The target is a GIY-YIG nuclease family protein from Bacteroidaceae.

Target sequence: MFDLLNKYPNNGSFEFKSTDSLSNVCNAPKNKSGVYIVYAVKGHTKYLIYIGCSGLEDNGEIKLRKGGMCGRLVNGKQFEKARKHSWSNKVIEKSLDNLVIEWWDTEDDFPEIVEFCLILEYILVNKRLSEWNTILSLKESLRSQCENFIQDNNIQALMN

Starting minibinder sequence: SERKRELKASVDRVIEVIQEMAEEYVIDLEVDGDGGPSPNTLYLLRGRPLEEDDEELKRESRKDVVKFFKKFFPDVLN

The two are predicted to dock like this:
Amino acid sequence: MFDLLNKYPNNGSFEFKSTDSLSNVCNAPKNKSGVYIVYAVKGHTKYLIYIGCSGLEDNGEIKLRKGGMCGRLVNGKQFEKARKHSWSNKVIEKSLDNLVIEWWDTEDDFPEIVEFCLILEYILVNKRLSEWNTILSLKESLRSQCENFIQDNNIQALMN
Amino acid sequence: SERKRELKASVDRVIEVIQEMAEEYVIDLEVDGDGGPSPNTLYLLRGRPLEEDDEELKRESRKDVVKFFKKFFPDVLN
Repeated sequence: MFDLLNKYPNNGSFEFKSTDSLSNVCNAPKNKSGVYIVYAVKGHTKYLIYIGCSGLEDNGEIKLRKGGMCGRLVNGKQFEKARKHSWSNKVIEKSLDNLVIEWWDTEDDFPEIVEFCLILEYILVNKRLSEWNTILSLKESLRSQCENFIQDNNIQALMN
Repeated sequence: SERKRELKASVDRVIEVIQEMAEEYVIDLEVDGDGGPSPNTLYLLRGRPLEEDDEELKRESRKDVVKFFKKFFPDVLN
């Protein structure tokens, strides 16, 4: 899927139905930073709908969010409210069967940079933006590191 | 250098793909916390759908895409 993520051995997944408690079903680490990919499931169709991250850069280091990736997924704001409240409504509104969330502990790599690269790769491969993402964002302070990360990891899914 | 040319090629392709989205959506460039001494976050946003062909809005959207990438890849897009 995304070859970049193959380097991260600590990863996992969980499902979320509109009737679930997101806190109960989320198995993402509470003490790790990284990225996550959300898939929407409807009938025989599964499609990537969102890419996100936890663990923002602060003074050149990764600042662990309270509750780690789990905390970001459950308590992070999306659609005007924390996901523990807003995702159920979105699943119903879109008539989805469920969401599938995959997560990766990105170790010493800045989650914001990994997220940025995943969104770039998605856009190039699929010729469109995922439905729940804004197009792109990144702190200006991370631009040199992002450029180096792209070059060092040879983001090859963008191959021509 | 060869690395620089390869990065430029990839960035140019991304720009082209995102610029094609301007046929369907307004694309906005926003800067959060601009003007302070600390680094700012740049956002390239998918805005409202275009209700009809507005060539001026499409042109502005395509310019904003280029502005975003020039801020992050100045050495290859100059």

All structures and outcomes here are computed predictions, and none has been checked at the bench.

Relative to the starting design, L44V with F72Y made the minibinder a much poorer predicted binder. Its L44, on strand 2, had rested against target I135, and F72, on helix 2, against target L138, K139 and R143. The mutant could not be placed reliably. A shorter valine or a partly buried tyrosine hydroxyl might have been responsible, but the effects could not be separated. Neither mutation was kept.

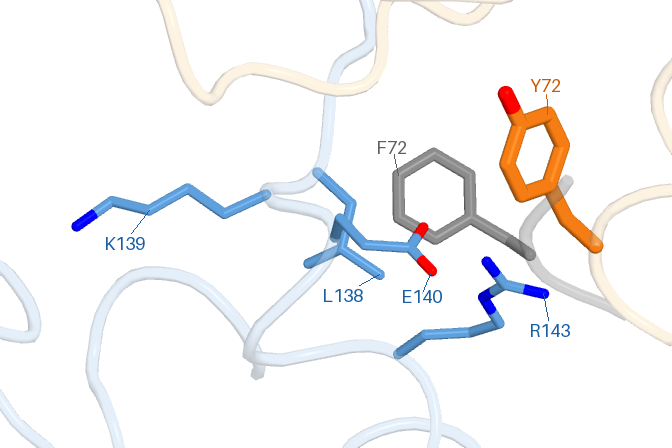
F72Y is shown with the old side chain in gray, the new one in orange, and target L138, K139, E140 and R143 in blue. Here and below, any dashes link polar atoms that lie close in one sampled model; only those that persist from model to model count as bonds in the text.

The predicted outcome of R3L for target engagement was a large loss. On binder helix 1, R3 had lain against target Q151 and hydrogen-bonded to it. A leucine side chain cannot make that bond, which may be why no dependable binding mode emerged.

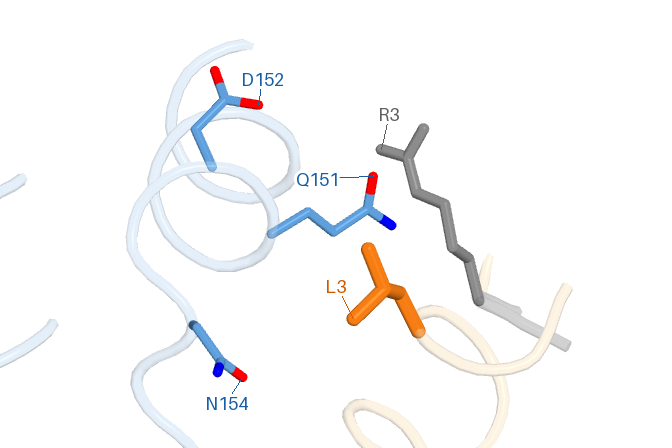
R3L is shown with target Q151, D152 and N154.

Taken on its own, L7H appeared to strongly disfavor binding in the model. L7, also on helix 1, had touched target E147, and the mutant's placement was uncertain. A polar ring was perhaps a poor substitute for leucine's nonpolar bulk.

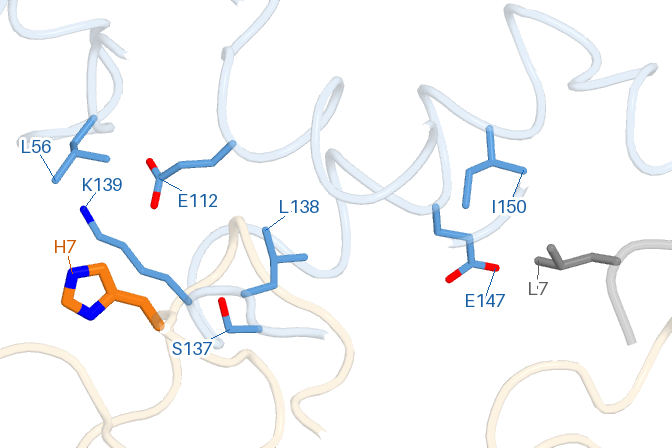
The L7H variant is laid onto the earlier design's pose, with target residues including L138, K139, E147 and I150.

Compared with the starting design, still the best design so far, N40D gave a much poorer predicted binder with no trustworthy pose. This binder loop residue had only grazed target L138, K139 and E140. A new negative charge near E140 could have been unfavorable, though such light contacts hardly explained the size of the loss.

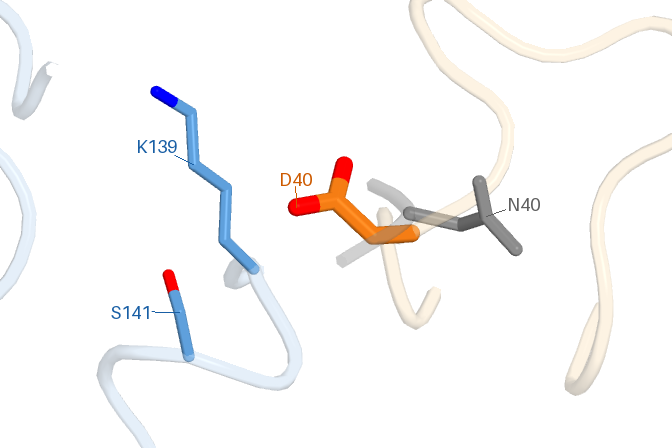
N40D is shown with target K139 and S141.

For I27Y, the computed outcome was a loss. Neither residue made lasting contact with the target from this position on binder strand 1, and binder G47 even gained a backbone hydrogen bond with target T134. The contacts did not account for the result, and I27 stayed.

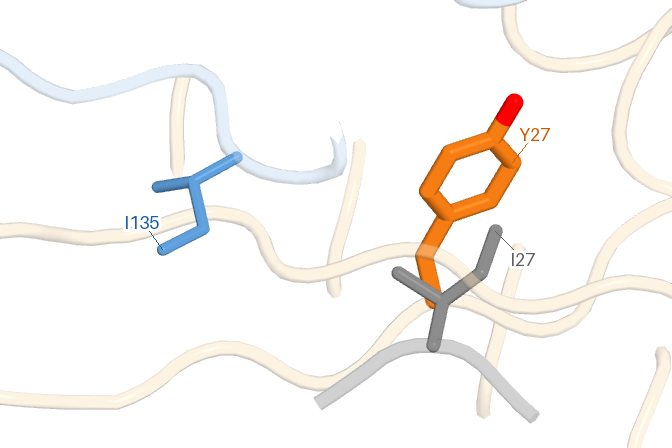
I27Y is shown with target I135.

Taken together, S10Y and S38D appeared to favor binding in the model. On binder helix 1, S10 had made no persistent contact, whereas tyrosine reached target L120, L124, I150, I155, Q156 and M159. A large aromatic ring plausibly suited this mostly hydrophobic patch. At binder loop position 38, aspartate just brushed target K139, where serine had touched nothing consistently. Tyrosine looked the likelier contributor, although this design could not establish that. Both mutations were carried forward.

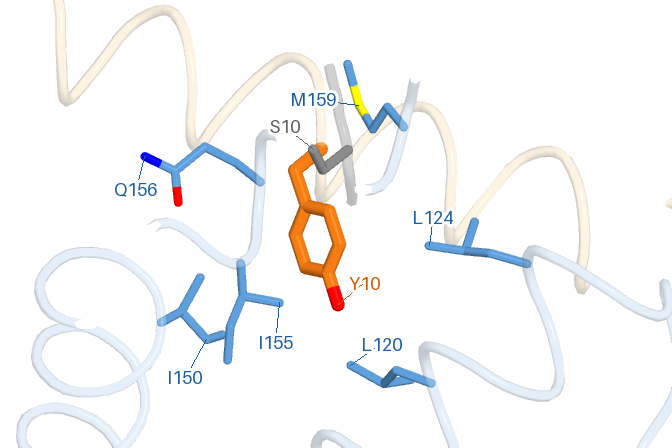
S10Y is shown with target L120, L124, I150, I155, Q156 and M159.

Relative to the new best design so far, Y10N made a poorer predicted binder. Asparagine only skimmed target L124, A157 and M159, and binder R3 and R46 lost their packing against target Q151 and L129, respectively. With D38 still present, the drop supported the idea that covering the patch with tyrosine mattered.

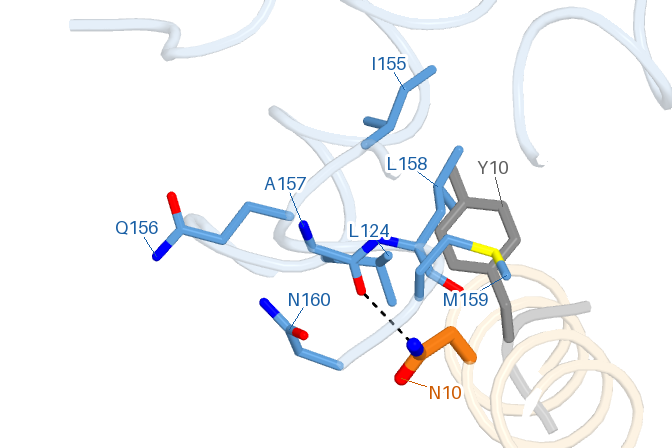
Y10N is shown with target L124 and I155 through N160.

The outcome of F73I was essentially no change in predicted engagement. From the loop after binder helix 2, F73 had leaned on target E147 and I150. Isoleucine retained the E147 contact, while binder R13 picked up target L124. Another sizeable hydrophobic side chain apparently sufficed, but with no clear gain, F73 stayed.

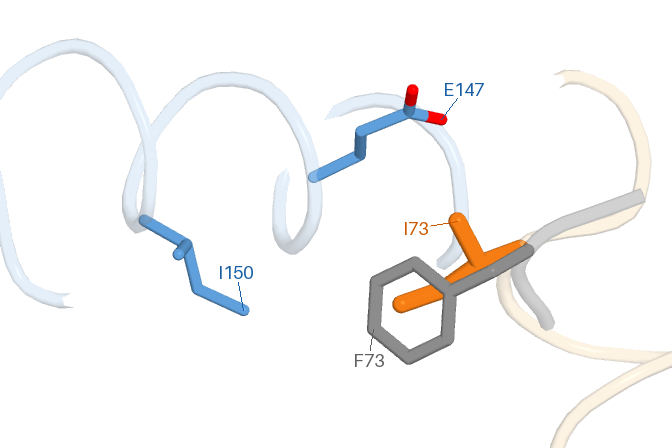
F73I is shown with target E147 and I150.

By itself, F73N appeared to strongly disfavor modelled binding. Asparagine held neither target E147 nor I150, and the binder shifted. Its L7, Y10 and I18 lost contact with target E147, L120 and I123, respectively, while its V14, M21 and L44 met target L120, I123 and F116. A smaller, polar side chain seemed unable to hold this edge of the interface in place.

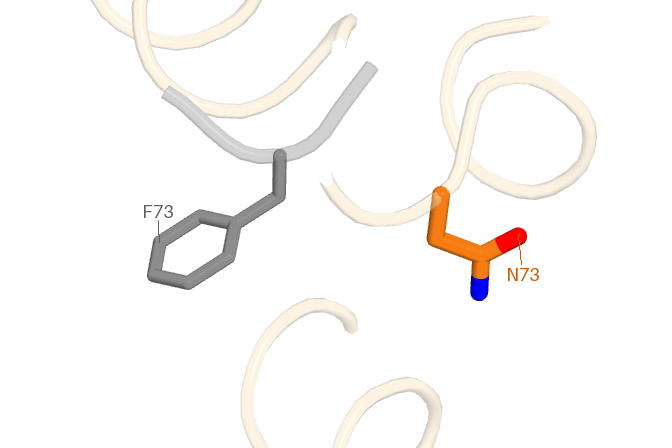
F73N is shown with the old binder laid onto the new pose and no target residue close enough to draw.

Against the best design so far, F73A produced a much poorer predicted binder. No reliable complex emerged, but a methyl group presumably could not fill the space beside target E147 and I150. Together, the substitutions at binder position 73 suggested a need for both bulk and nonpolar character.

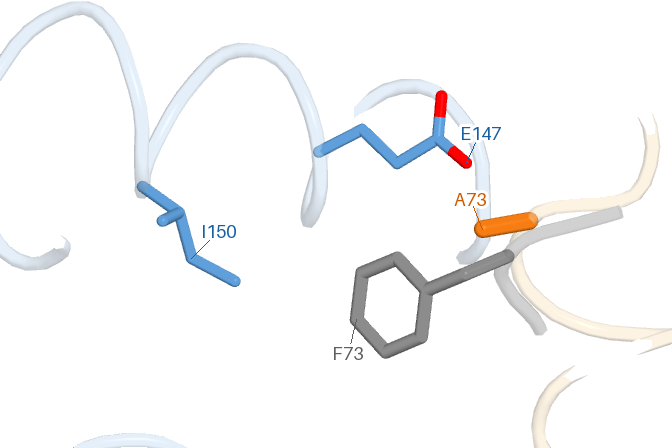
F73A is shown with target E147 and I150.

The predicted outcome of L42A was an improvement. On binder strand 2, L42 had contacted target E140 and formed a backbone hydrogen bond with L138, whereas alanine sat against target K139. Nearby, binder P39 gained hydrogen bonding through its backbone to target S141, binder T41 replaced N40 as the backbone partner of target E140, and binder Y43 left target I135 and S137. The smaller side chain may have let the strand and loop settle into a better alignment along the target's strand. L42A was carried forward.

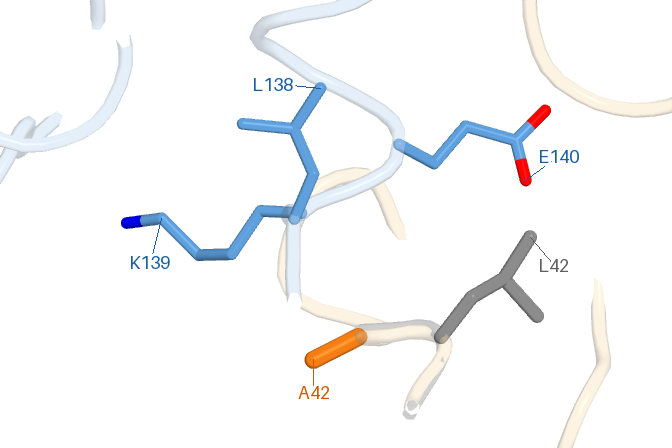
L42A is shown with target L138, K139 and E140.

On its own, the reversion D38S appeared binding-neutral in the model. In this background, neither residue made sustained target contact from the binder loop. That further suggested that Y10 had supplied the earlier gain. D38 remained in the best design so far.

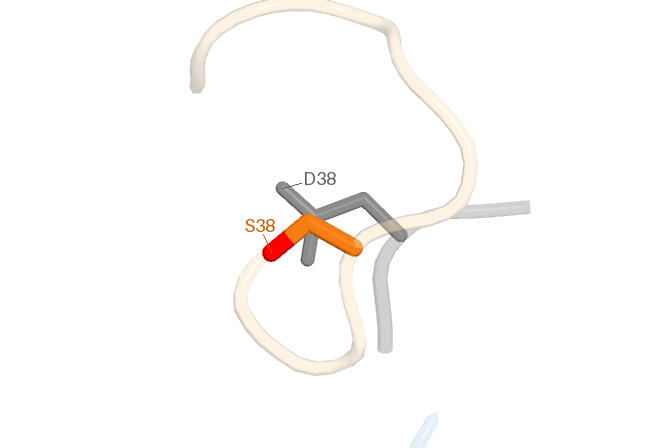
D38S is shown with no target residue near enough to draw.

Relative to the best design so far, R13W made a much poorer predicted binder. On binder helix 1, R13 had sat near target K127, another positive charge. Tryptophan removed that pairing and lay against target L124, L158 and M159. Meanwhile, binder A42 lost target K139 and binder P74 gained target R143. The bulky ring may have disturbed the overall fit, but the contacts gave no clear explanation for so large a drop.

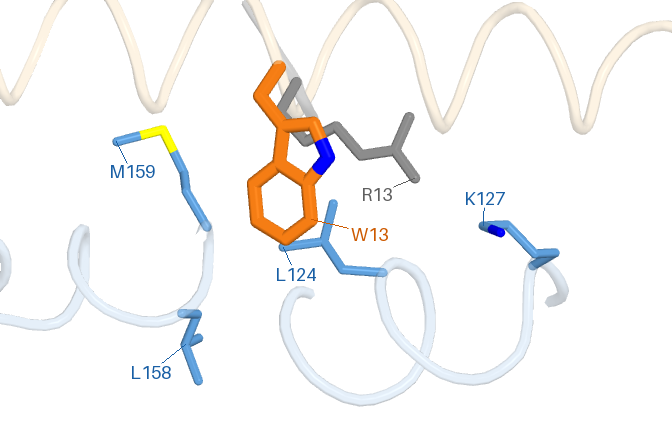
R13W is shown with target L124, K127, L158 and M159.

For F68L, the computed outcome was a large loss. On binder helix 2, F68 had nestled against target F116 and L136, and leucine maintained neither contact. Among other changes, binder P39 lost its hydrogen bonding to target S141, while binder N40 and A42 paired with the backbone of target E140 and L138. Hydrophobicity alone seemed insufficient here, probably because the site called for the ring's reach and flat face.

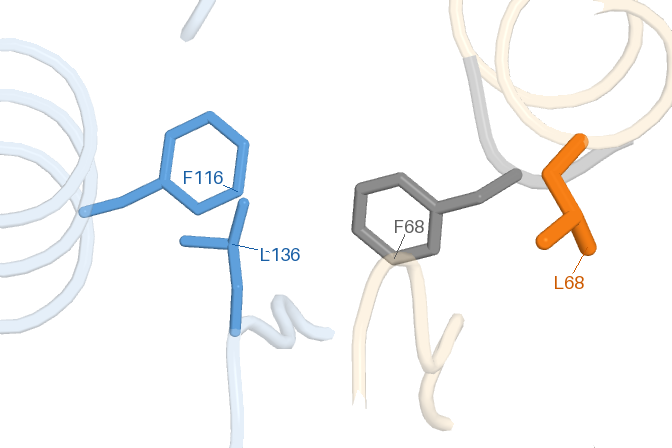
F68L is shown with target F116 and L136.

As a pair, R13E and P39H appeared neutral for predicted binding. Glutamate removed the like-charge pairing with target K127 and touched target M159. In the binder loop, histidine gave up proline's backbone hydrogen bonding to target S141 and made only glancing contact with target E140. A gain and a loss might have cancelled, or both mutations might have mattered little. Neither was kept.

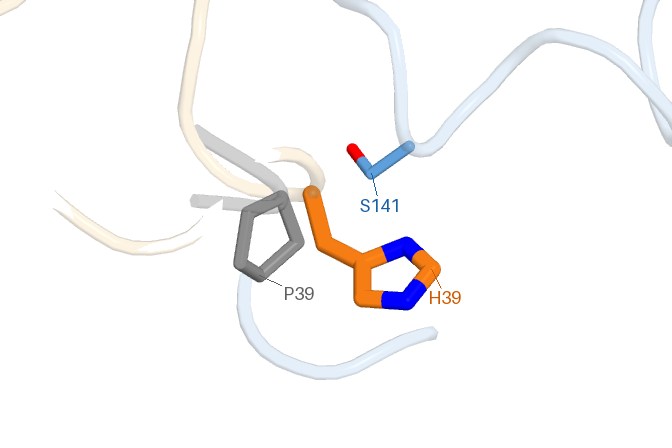
P39H is shown with target S141.

Compared with the best design so far, G47F made a much better predicted binder. On binder strand 2, glycine had scarcely reached target L129 and I135. Phenylalanine settled against target L129 and T134 and formed a backbone hydrogen bond with T134. Binder V14 also gained target L120, although binder E6 lost its hydrogen bond to target Q156 and binder M21 lost target L129. The ring probably covered nonpolar surface while steadying a strand that glycine had left flexible. G47F was kept.

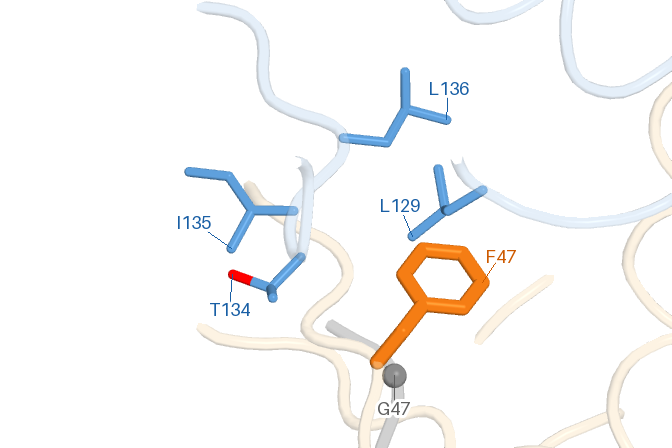
G47F is shown with target L129, T134, I135 and L136.

The best design overall carried S10Y, S38D, L42A and G47F. It was predicted to bind far better than the start, with a confidently modelled interface.

Final sequence: SERKRELKAYVDRVIEVIQEMAEEYVIDLEVDGDGGPDPNTAYLLRFRPLEEDDEELKRESRKDVVKFFKKFFPDVLN

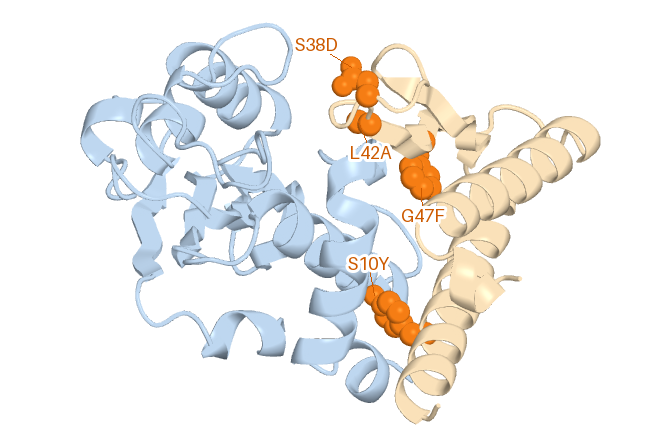
The whole final complex is shown with the target in pale blue, the binder in pale orange, and side chains that differ from the start as orange spheres.

For this target, the predictions favored a binder whose strand 2 and preceding loop paired with the target backbone from T134 to E140, with a small residue at binder position 42 and an aromatic one at 47. They also favored binder Y10 over the patch around target I150, I155 and M159, binder F68 against target F116 and L136, and a bulky hydrophobe, phenylalanine or isoleucine, at binder position 73. Binder V14, V17 and I18 covered target L120, I123 and L124, though they were never varied.

On the binder, the predictions supported keeping R3, L7, I27 and N40, each tested against only one alternative, and L44 and F72, changed only together. Position 38 accepted serine or aspartate. The substitutions to avoid included asparagine at 10, leucine at 68, alanine or asparagine at 73, and tryptophan at 13, where added contacts came with much weaker predicted binding.